# Redesigning a minibinder against a rubrerythrin domain

The surface covered by the binder combines helices with a long, proline-rich loop, and mixes acidic side chains with nonpolar patches. It belongs to a rubrerythrin diiron-binding domain-containing protein from Chloroflexota. The binder has 74 residues and three helices.

Target sequence: MDWNTPKGILRHGMSIERDGYNFYKQAAERASGERGKAMFLDLANQEEEHLRLLMAEYRALDAGEGWLPYEQAMGSDFPINPADPDLPGEEPPDDMPVFSPDREISLESDIAALAFGMETEEISRELYVQGAEETDDPRAKEAYKFLIDQEEKHYQLLQNTHDYLTDNQTWWDSEEYPFFIG

Starting binder: SDPDVEQEARRAFEDLVEYYRRIRDKRGGRLDYIYVAHQFFRAYIELAAAGASPEILRRVEREIDAVRRDIRRR

Backbone model:
Amino acid sequence: MDWNTPKGILRHGMSIERDGYNFYKQAAERASGERGKAMFLDLANQEEEHLRLLMAEYRALDAGEGWLPYEQAMGSDFPINPADPDLPGEEPPDDMPVFSPDREISLESDIAALAFGMETEEISRELYVQGAEETDDPRAKEAYKFLIDQEEKHYQLLQNTHDYLTDNQTWWDSEEYPFFIG
Amino acid sequence: SDPDVEQEARRAFEDLVEYYRRIRDKRGGRLDYIYVAHQFFRAYIELAAAGASPEILRRVEREIDAVRRDIRRR
Repeated sequence: MDWNTPKGILRHGMSIERDGYNFYKQAAERASGERGKAMFLDLANQEEEHLRLLMAEYRALDAGEGWLPYEQAMGSDFPINPADPDLPGEEPPDDMPVFSPDREISLESDIAALAFGMETEEISRELYVQGAEETDDPRAKEAYKFLIDQEEKHYQLLQNTHDYLTDNQTWWDSEEYPFFIG
Repeated sequence: SDPDVEQEARRAFEDLVEYYRRIRDKRGGRLDYIYVAHQFFRAYIELAAAGASPEILRRVEREIDAVRRDIRRR
């Protein structure tokens, strides 16, 4: 696979979103509080939605149909299972070492999980920014813009939560004023 | 921890560092660096899960920082 192609970028994006889904699921399982668990589960669900969007566009390109309009791609309802090992993913260059995408993550704390999440969101954002720059297709640009906006929101949420936990050494509870309202 | 799993992950990490340096020498594009960053992140995960020392994990972090600087410069 030539990964400088539209389909190659989409496959790489699906791989990152799958990594993120698996990570947030594990972070939710290990979260120290009820609010943290809910936040990580919500992030996992959003990674699944991103995976579905990317797959919809990938399938359209693979079928020779071109990029789908944004609204149509977002409305896709075909089933997707992020844990399915047969999902399209990146195909590394011949001499590139390959690391497993399904590795169980060692999480020492909620703060470590938040920092890890920020790194993942930044990598995906950089990919989608580059994807948007590589294409002249306005439908492709719209899809990437949506993903970029989503990754920026995820990063901000994780950063705000990270700073809160670092300063307070505890999760906010249901009675504390939410600091996620920006 | 599993010493055989850690040793395998460390060898793969070293191969990834070598690959990254070859891309830098050939002035690779942003997509190449984004892919490498993704693989360094996976390397961090595998090494941490295998019980790698903090010293080794910090070394992976330095490589991630380096490749991110290359992404920003491109």

All structures and binding effects here come from computation rather than experiment. Each round applies several substitutions to the incumbent, the best design so far, and compares the result with it. Positions always refer to the binder, and the target's residues are identified as such.

## Round 1

The substitutions are R to H at position 22, R to Y at 30 and L to V at 31. R22 forms a salt bridge with target D95, R30 bonds to target E126 and Q130, and L31 rests against target N4, I9 and Q130.

Predicted affinity decreases sharply, and the starting design stays. The variant cannot be placed reliably, so its contacts are unknown. Removing two salt bridges and shortening a nonpolar side chain may all contribute.

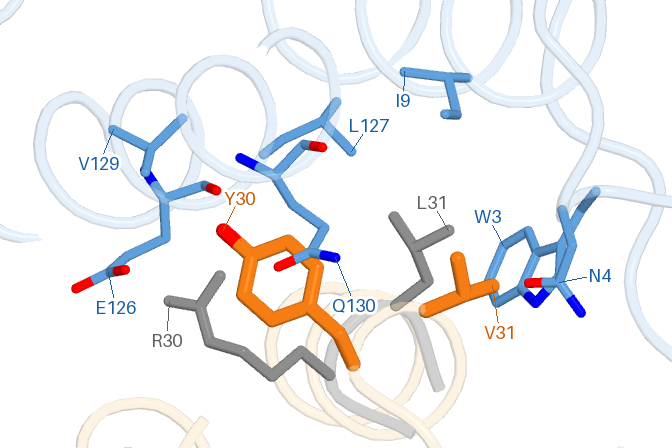
L to V at 31 and R to Y at 30, overlaid on the incumbent's pose near target I9, E126 and Q130, with old side chains gray, new ones orange and target residues blue. Each close-up shows one of several predicted models, with close polar atoms joined by dashes; only those that persist from model to model count as bonds in the text.

## Round 2

L changes to Y at position 16, Y to R at 35 and R to Q at 42. L16 lies on the target loop, Y35 against target W3, H12 and several loop residues, and R42 pairs with target D19 and E90.

The calculation strongly disfavors the set. Y16 retains only target P97 and R35 only H12, while Q42 hydrogen-bonds to target D19 without either salt bridge. Broad packing and charge pairing probably suffer together.

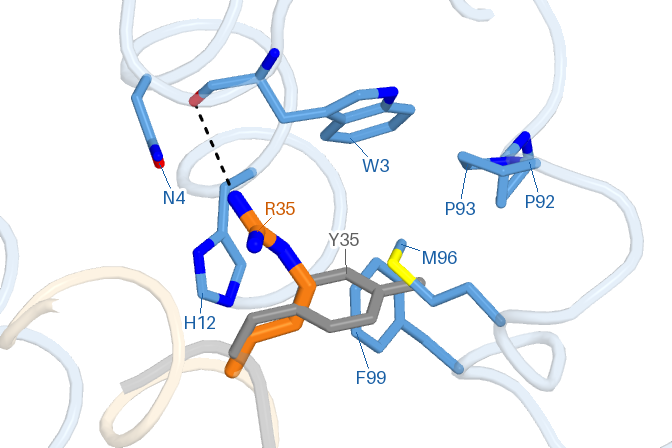
Y to R at 35, with target W3, H12, P93 and M96.

## Round 3

Arginine enters twice: I to R at position 45 and E to R at 46. I45 contacts target R103, I105 and F116, while E46 touches target F99 and pairs with R103.

Predicted affinity increases, and this variant becomes the incumbent. R45 forms a salt bridge with target D19. R46 gives up the R103 pairing but keeps F99 and a hydrogen bond to the target's S100 backbone. Added positive charge plausibly suits this acidic surface, although neither substitution is tested alone.

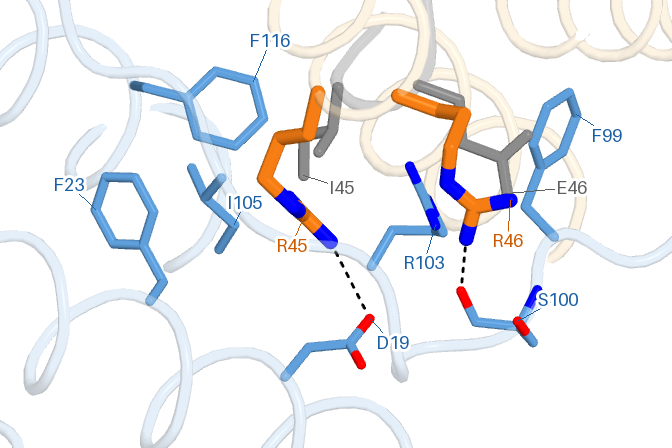
I to R at 45 and E to R at 46, with target D19, F99, S100 and R103.

## Round 4

This round makes L to I at position 16, Y to N at 19 and Q to N at 39. L16 grazes the target loop, Y19 covers its D95 to P97 stretch, and Q39 hydrogen-bonds to the target's F99 backbone.

A large decrease in predicted affinity follows. The binder moves, and none of the new residues holds a consistent contact. The shorter asparagines probably cannot reach the loop.

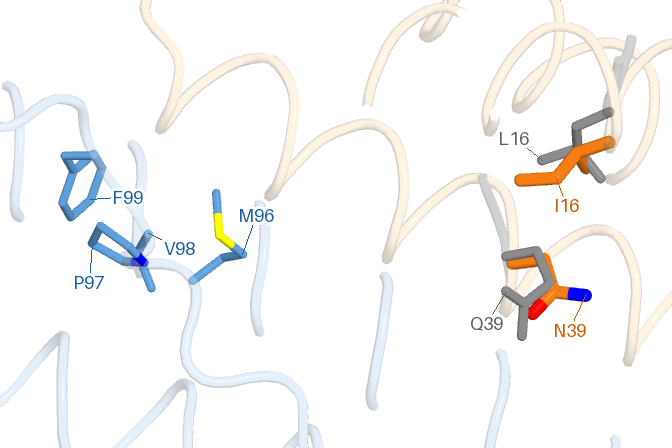
Q to N at 39 and L to I at 16, beside target M96 through F99.

## Round 5

R becomes Q at position 22, and R becomes K at 68. The arginines form salt bridges with target D95 and E122, respectively.

Predicted affinity is essentially unchanged, so the incumbent remains. Q22 leaves the interface, while K68 pairs with target E119 and E122. The binder repositions, losing several first-helix contacts with the loop as R45 gains target F23. Gains and losses may cancel.

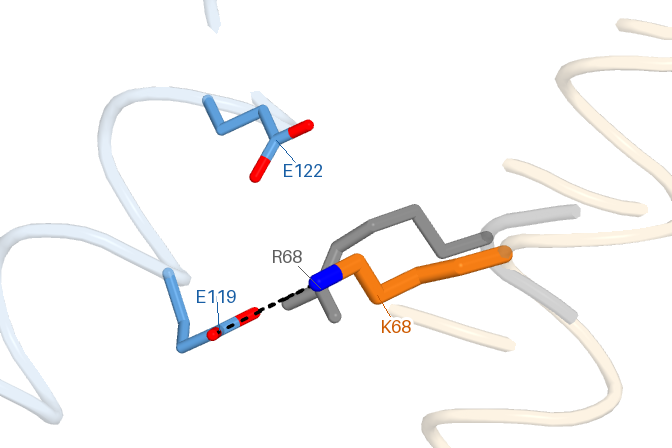
R to K at 68, with target E119 and E122.

## Round 6

The variant carries I to L at position 34, R to Q at 45 and I to T at 71. I34 touches target I123, E126 and L127, R45 pairs with target D19, and I71 meets target E126.

The combination is disfavored by the calculation. L34 loses target I123, Q45 contacts target I105 and F116 without a salt bridge, and T71 only skims E126. Thinner packing and lost charge are both plausible causes.

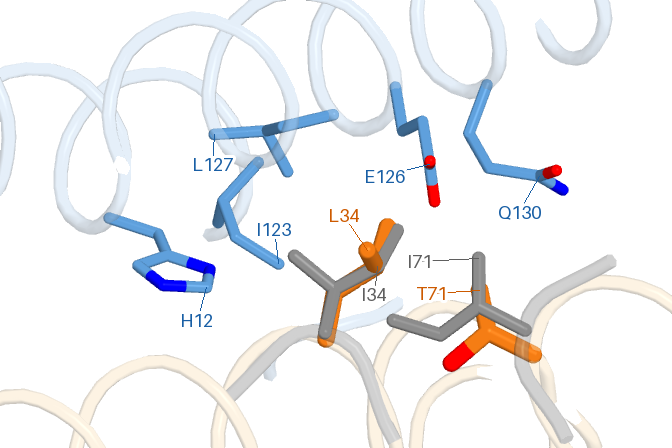
I to L at 34 and I to T at 71, with target I123, E126 and L127.

## Round 7

R to E at position 30 accompanies Q to I at 39. R30 bonds to target E126 and Q130, and Q39 to the target's F99 backbone.

Predicted affinity decreases steeply, and no dependable bound arrangement emerges. In the earlier geometry, glutamate would face the like charge of target E126, and isoleucine's side chain could not form a hydrogen bond.

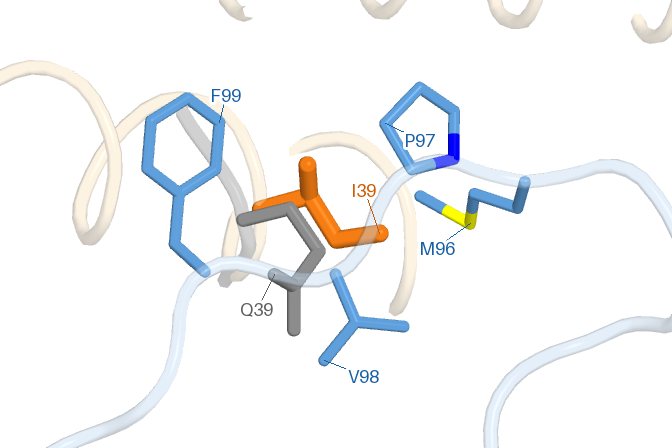
Q to I at 39, overlaid on the incumbent's pose beside target V98 and F99.

## Round 8

Next come Q to H at position 39, A to K at 43 and Y to E at 44. The original residues lie against target V98, F99 and F116, respectively.

The calculation disfavors them heavily. The binder settles differently, with H39 brushing target E91, K43 making no lasting contact and E44 scarcely meeting target F116. Charged side chains may be poor partners for the two phenylalanines.

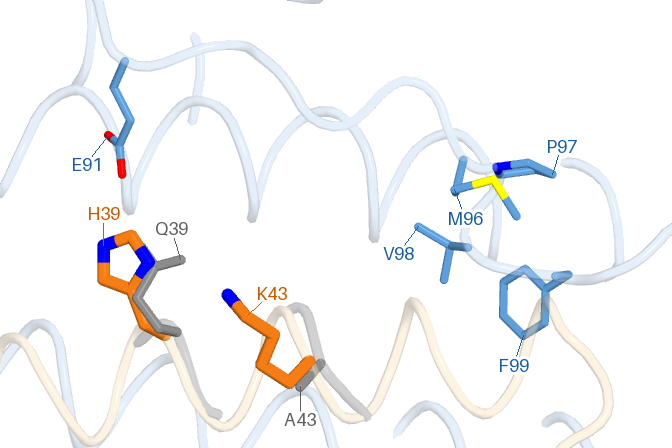
Q to H at 39 and A to K at 43, with target E91, V98 and F99.

## Round 9

Y changes to E at position 19, and H to A at 38. Y19 lies along the target loop, while H38 hydrogen-bonds to target H12 and D19.

The result is a large decrease in predicted affinity. In the displaced binder, E19 has no regular partner and A38 touches only target I16. Alanine cannot supply histidine's hydrogen bonds, and glutamate may be repelled by target D95.

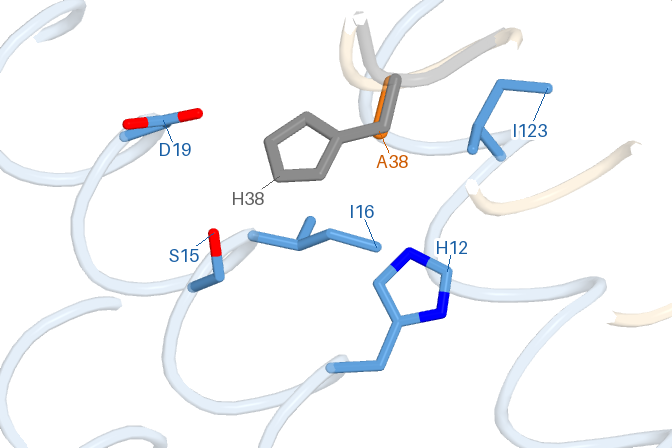
H to A at 38, with target H12, S15, I16 and D19.

## Round 10

The substitutions are F to Y at position 13, A to G at 49 and R to N at 68. F13 and A49 touch the target loop lightly, whereas R68 pairs with target E122.

This set is strongly disfavored by the calculation. Y13 and G49 remain marginal, and N68 merely grazes target E119. The lost salt bridge may matter, since lysine preserves it in round 5. Glycine could also destabilize the second helix.

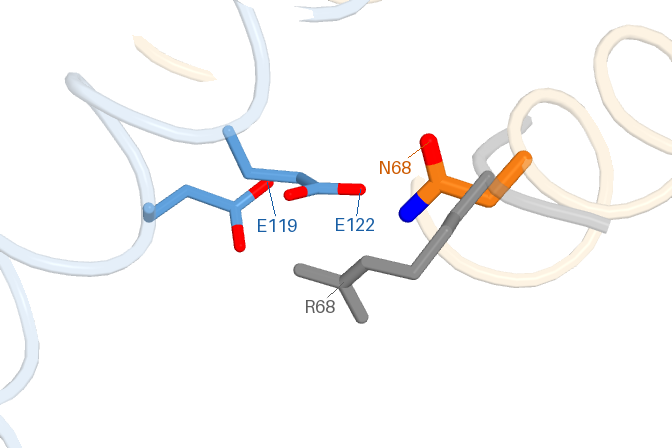
R to N at 68, with target E119 and E122.

## Round 11

Y becomes H at position 35, and A becomes Q at 43. Y35 contacts target H12, P93 and M96, and A43 sits against target F99.

Predicted affinity decreases. The binder shifts, and H35 hydrogen-bonds to target E90 but loses P93 and M96. Q43 disengages, as lysine does in round 8, suggesting that long polar side chains fit poorly beside target F99.

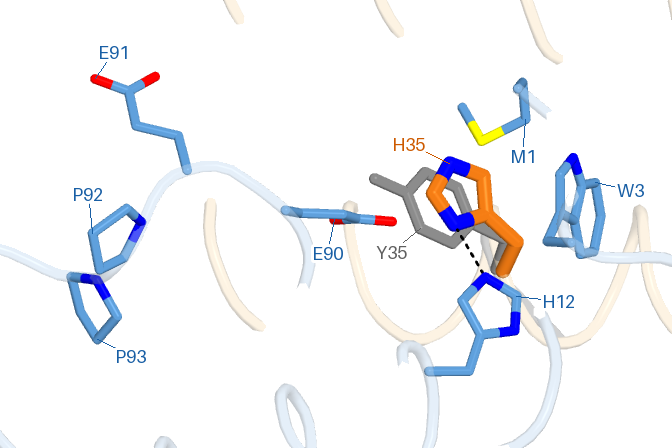
Y to H at 35, with target W3, H12, E90 and P93.

## Round 12

This round makes A to L at position 12, D to E at 15 and F to L at 41. A12 touches target F99, D15 target P97, and F41 target E119 and I123.

The calculation favors the variant, which becomes the incumbent. L12 spans target P97 and F99, E15 keeps P97, and L41 lies between target F116 and I123. Y35 also gains a hydrogen bond to the target's E91 backbone. Better nonpolar fit is a likely explanation, with the credit undivided.

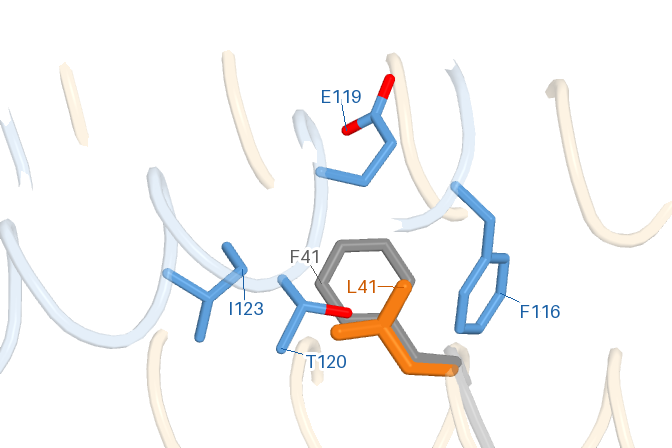
F to L at 41, with target F116, E119 and I123.

## Round 13

D to A at position 32 joins Y to K at 44. D32 rests on target W3, and Y44 on target F116.

Predicted affinity decreases greatly. K44 gains a salt bridge to target E119, but A32 loses W3 and R30 separates from target E126. The new charge pair apparently cannot offset the disruption elsewhere.

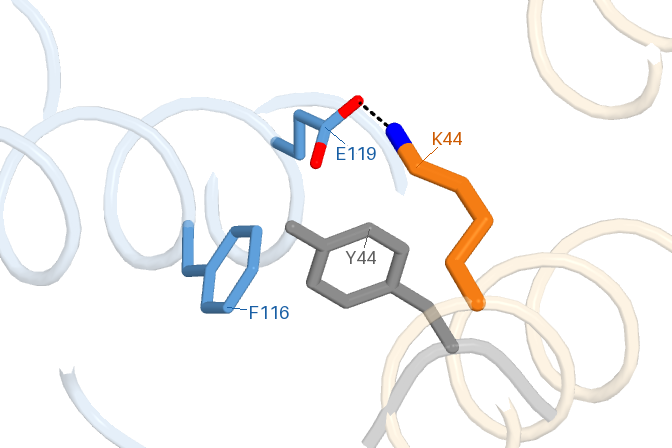
Y to K at 44, with target F116 and E119.

## Round 14

R changes to I at position 30, and L to G at 41. R30 pairs with target E126, while L41 contacts target F116 and I123.

The calculation disfavors this pair severely and yields no trustworthy placement. Isoleucine cannot form the salt bridge, and glycine probably leaves a gap over the nonpolar patch.

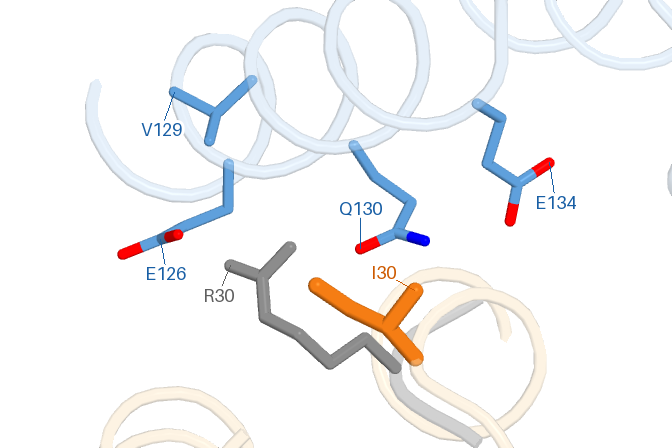
R to I at 30, overlaid on the incumbent's pose near target E126 and Q130.

## Round 15

The variant has R to K at position 42 and A to H at 48. R42 bonds to target S15, D19, E90 and the F99 backbone. A48 just reaches target S106.

Predicted affinity decreases. H48 adds a hydrogen bond to target E108. K42 keeps target D19 but loses S15 and E90, and approaches the like charge of target R18. Lysine probably cannot reproduce the network made by arginine's branched tip.

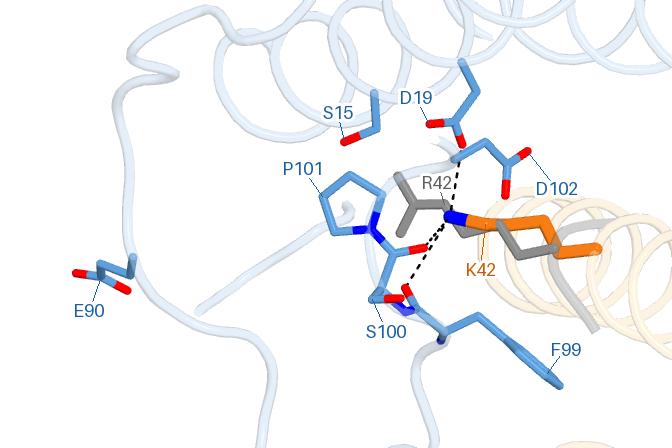
R to K at 42, with target S15, D19, E90 and F99.

## Round 16

D to A at position 32 and Y to K at 44 return, now with R to I at 45. D32 and Y44 touch target W3 and F116, while R45 bonds to target D102 and the D19 backbone.

The set is disfavored by the calculation, though less than in round 13. A32 retains target W3, K44 touches target F116 and pairs with E119, and I45 keeps only F116. R30 again loses target E126. Isoleucine softens the penalty in this background, perhaps by relieving repulsion between K44 and R45.

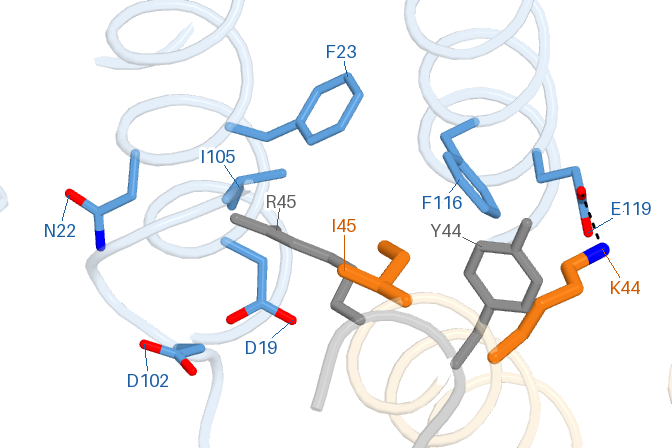
R to I at 45 and Y to K at 44, with target D19, D102, F116 and E119.

## What the target wants from a binder

The best design is that of round 12, carrying L12, E15, L41, R45 and R46. Its modelled interface is confident, and its predicted affinity is far above the starting design's.

Final binder: SDPDVEQEARRLFEELVEYYRRIRDKRGGRLDYIYVAHQFLRAYRRLAAAGASPEILRRVEREIDAVRRDIRRR

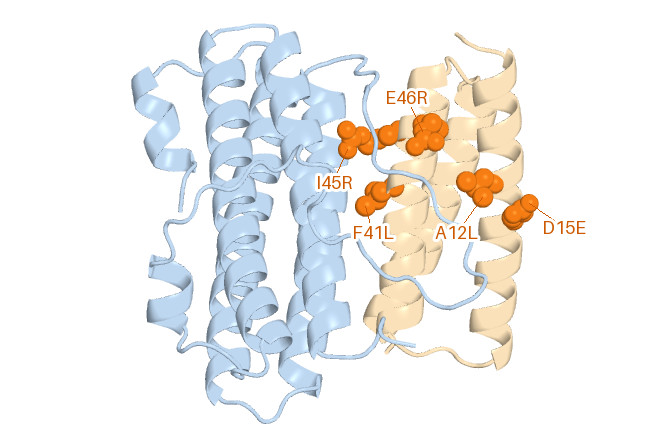
The final complex, with the target pale blue, the binder pale orange and side chains that differ from the start as orange spheres.

The binder's second helix carries most of the interface. The predictions favor arginine at 30 for target E126, at 42 for target D19 and E90, and at 45 and 46 beside the target loop. On the third helix, position 68 accepts arginine or lysine opposite target E119 and E122.

They also favor shaped packing: tyrosine at 19 and 35 against the loop, leucine at 12 over target P97 and F99, and leucine at 41 and tyrosine at 44 beside target F116. H38 and Q39 supply hydrogen bonds, and position 43 appears best kept small.

Because substitutions come in groups, these assignments remain inferences. The predictions argue against removing R30 or R42, shortening side chains that reach the loop, introducing helical glycines, and replacing interface tyrosines with charged residues, even when a new salt bridge forms.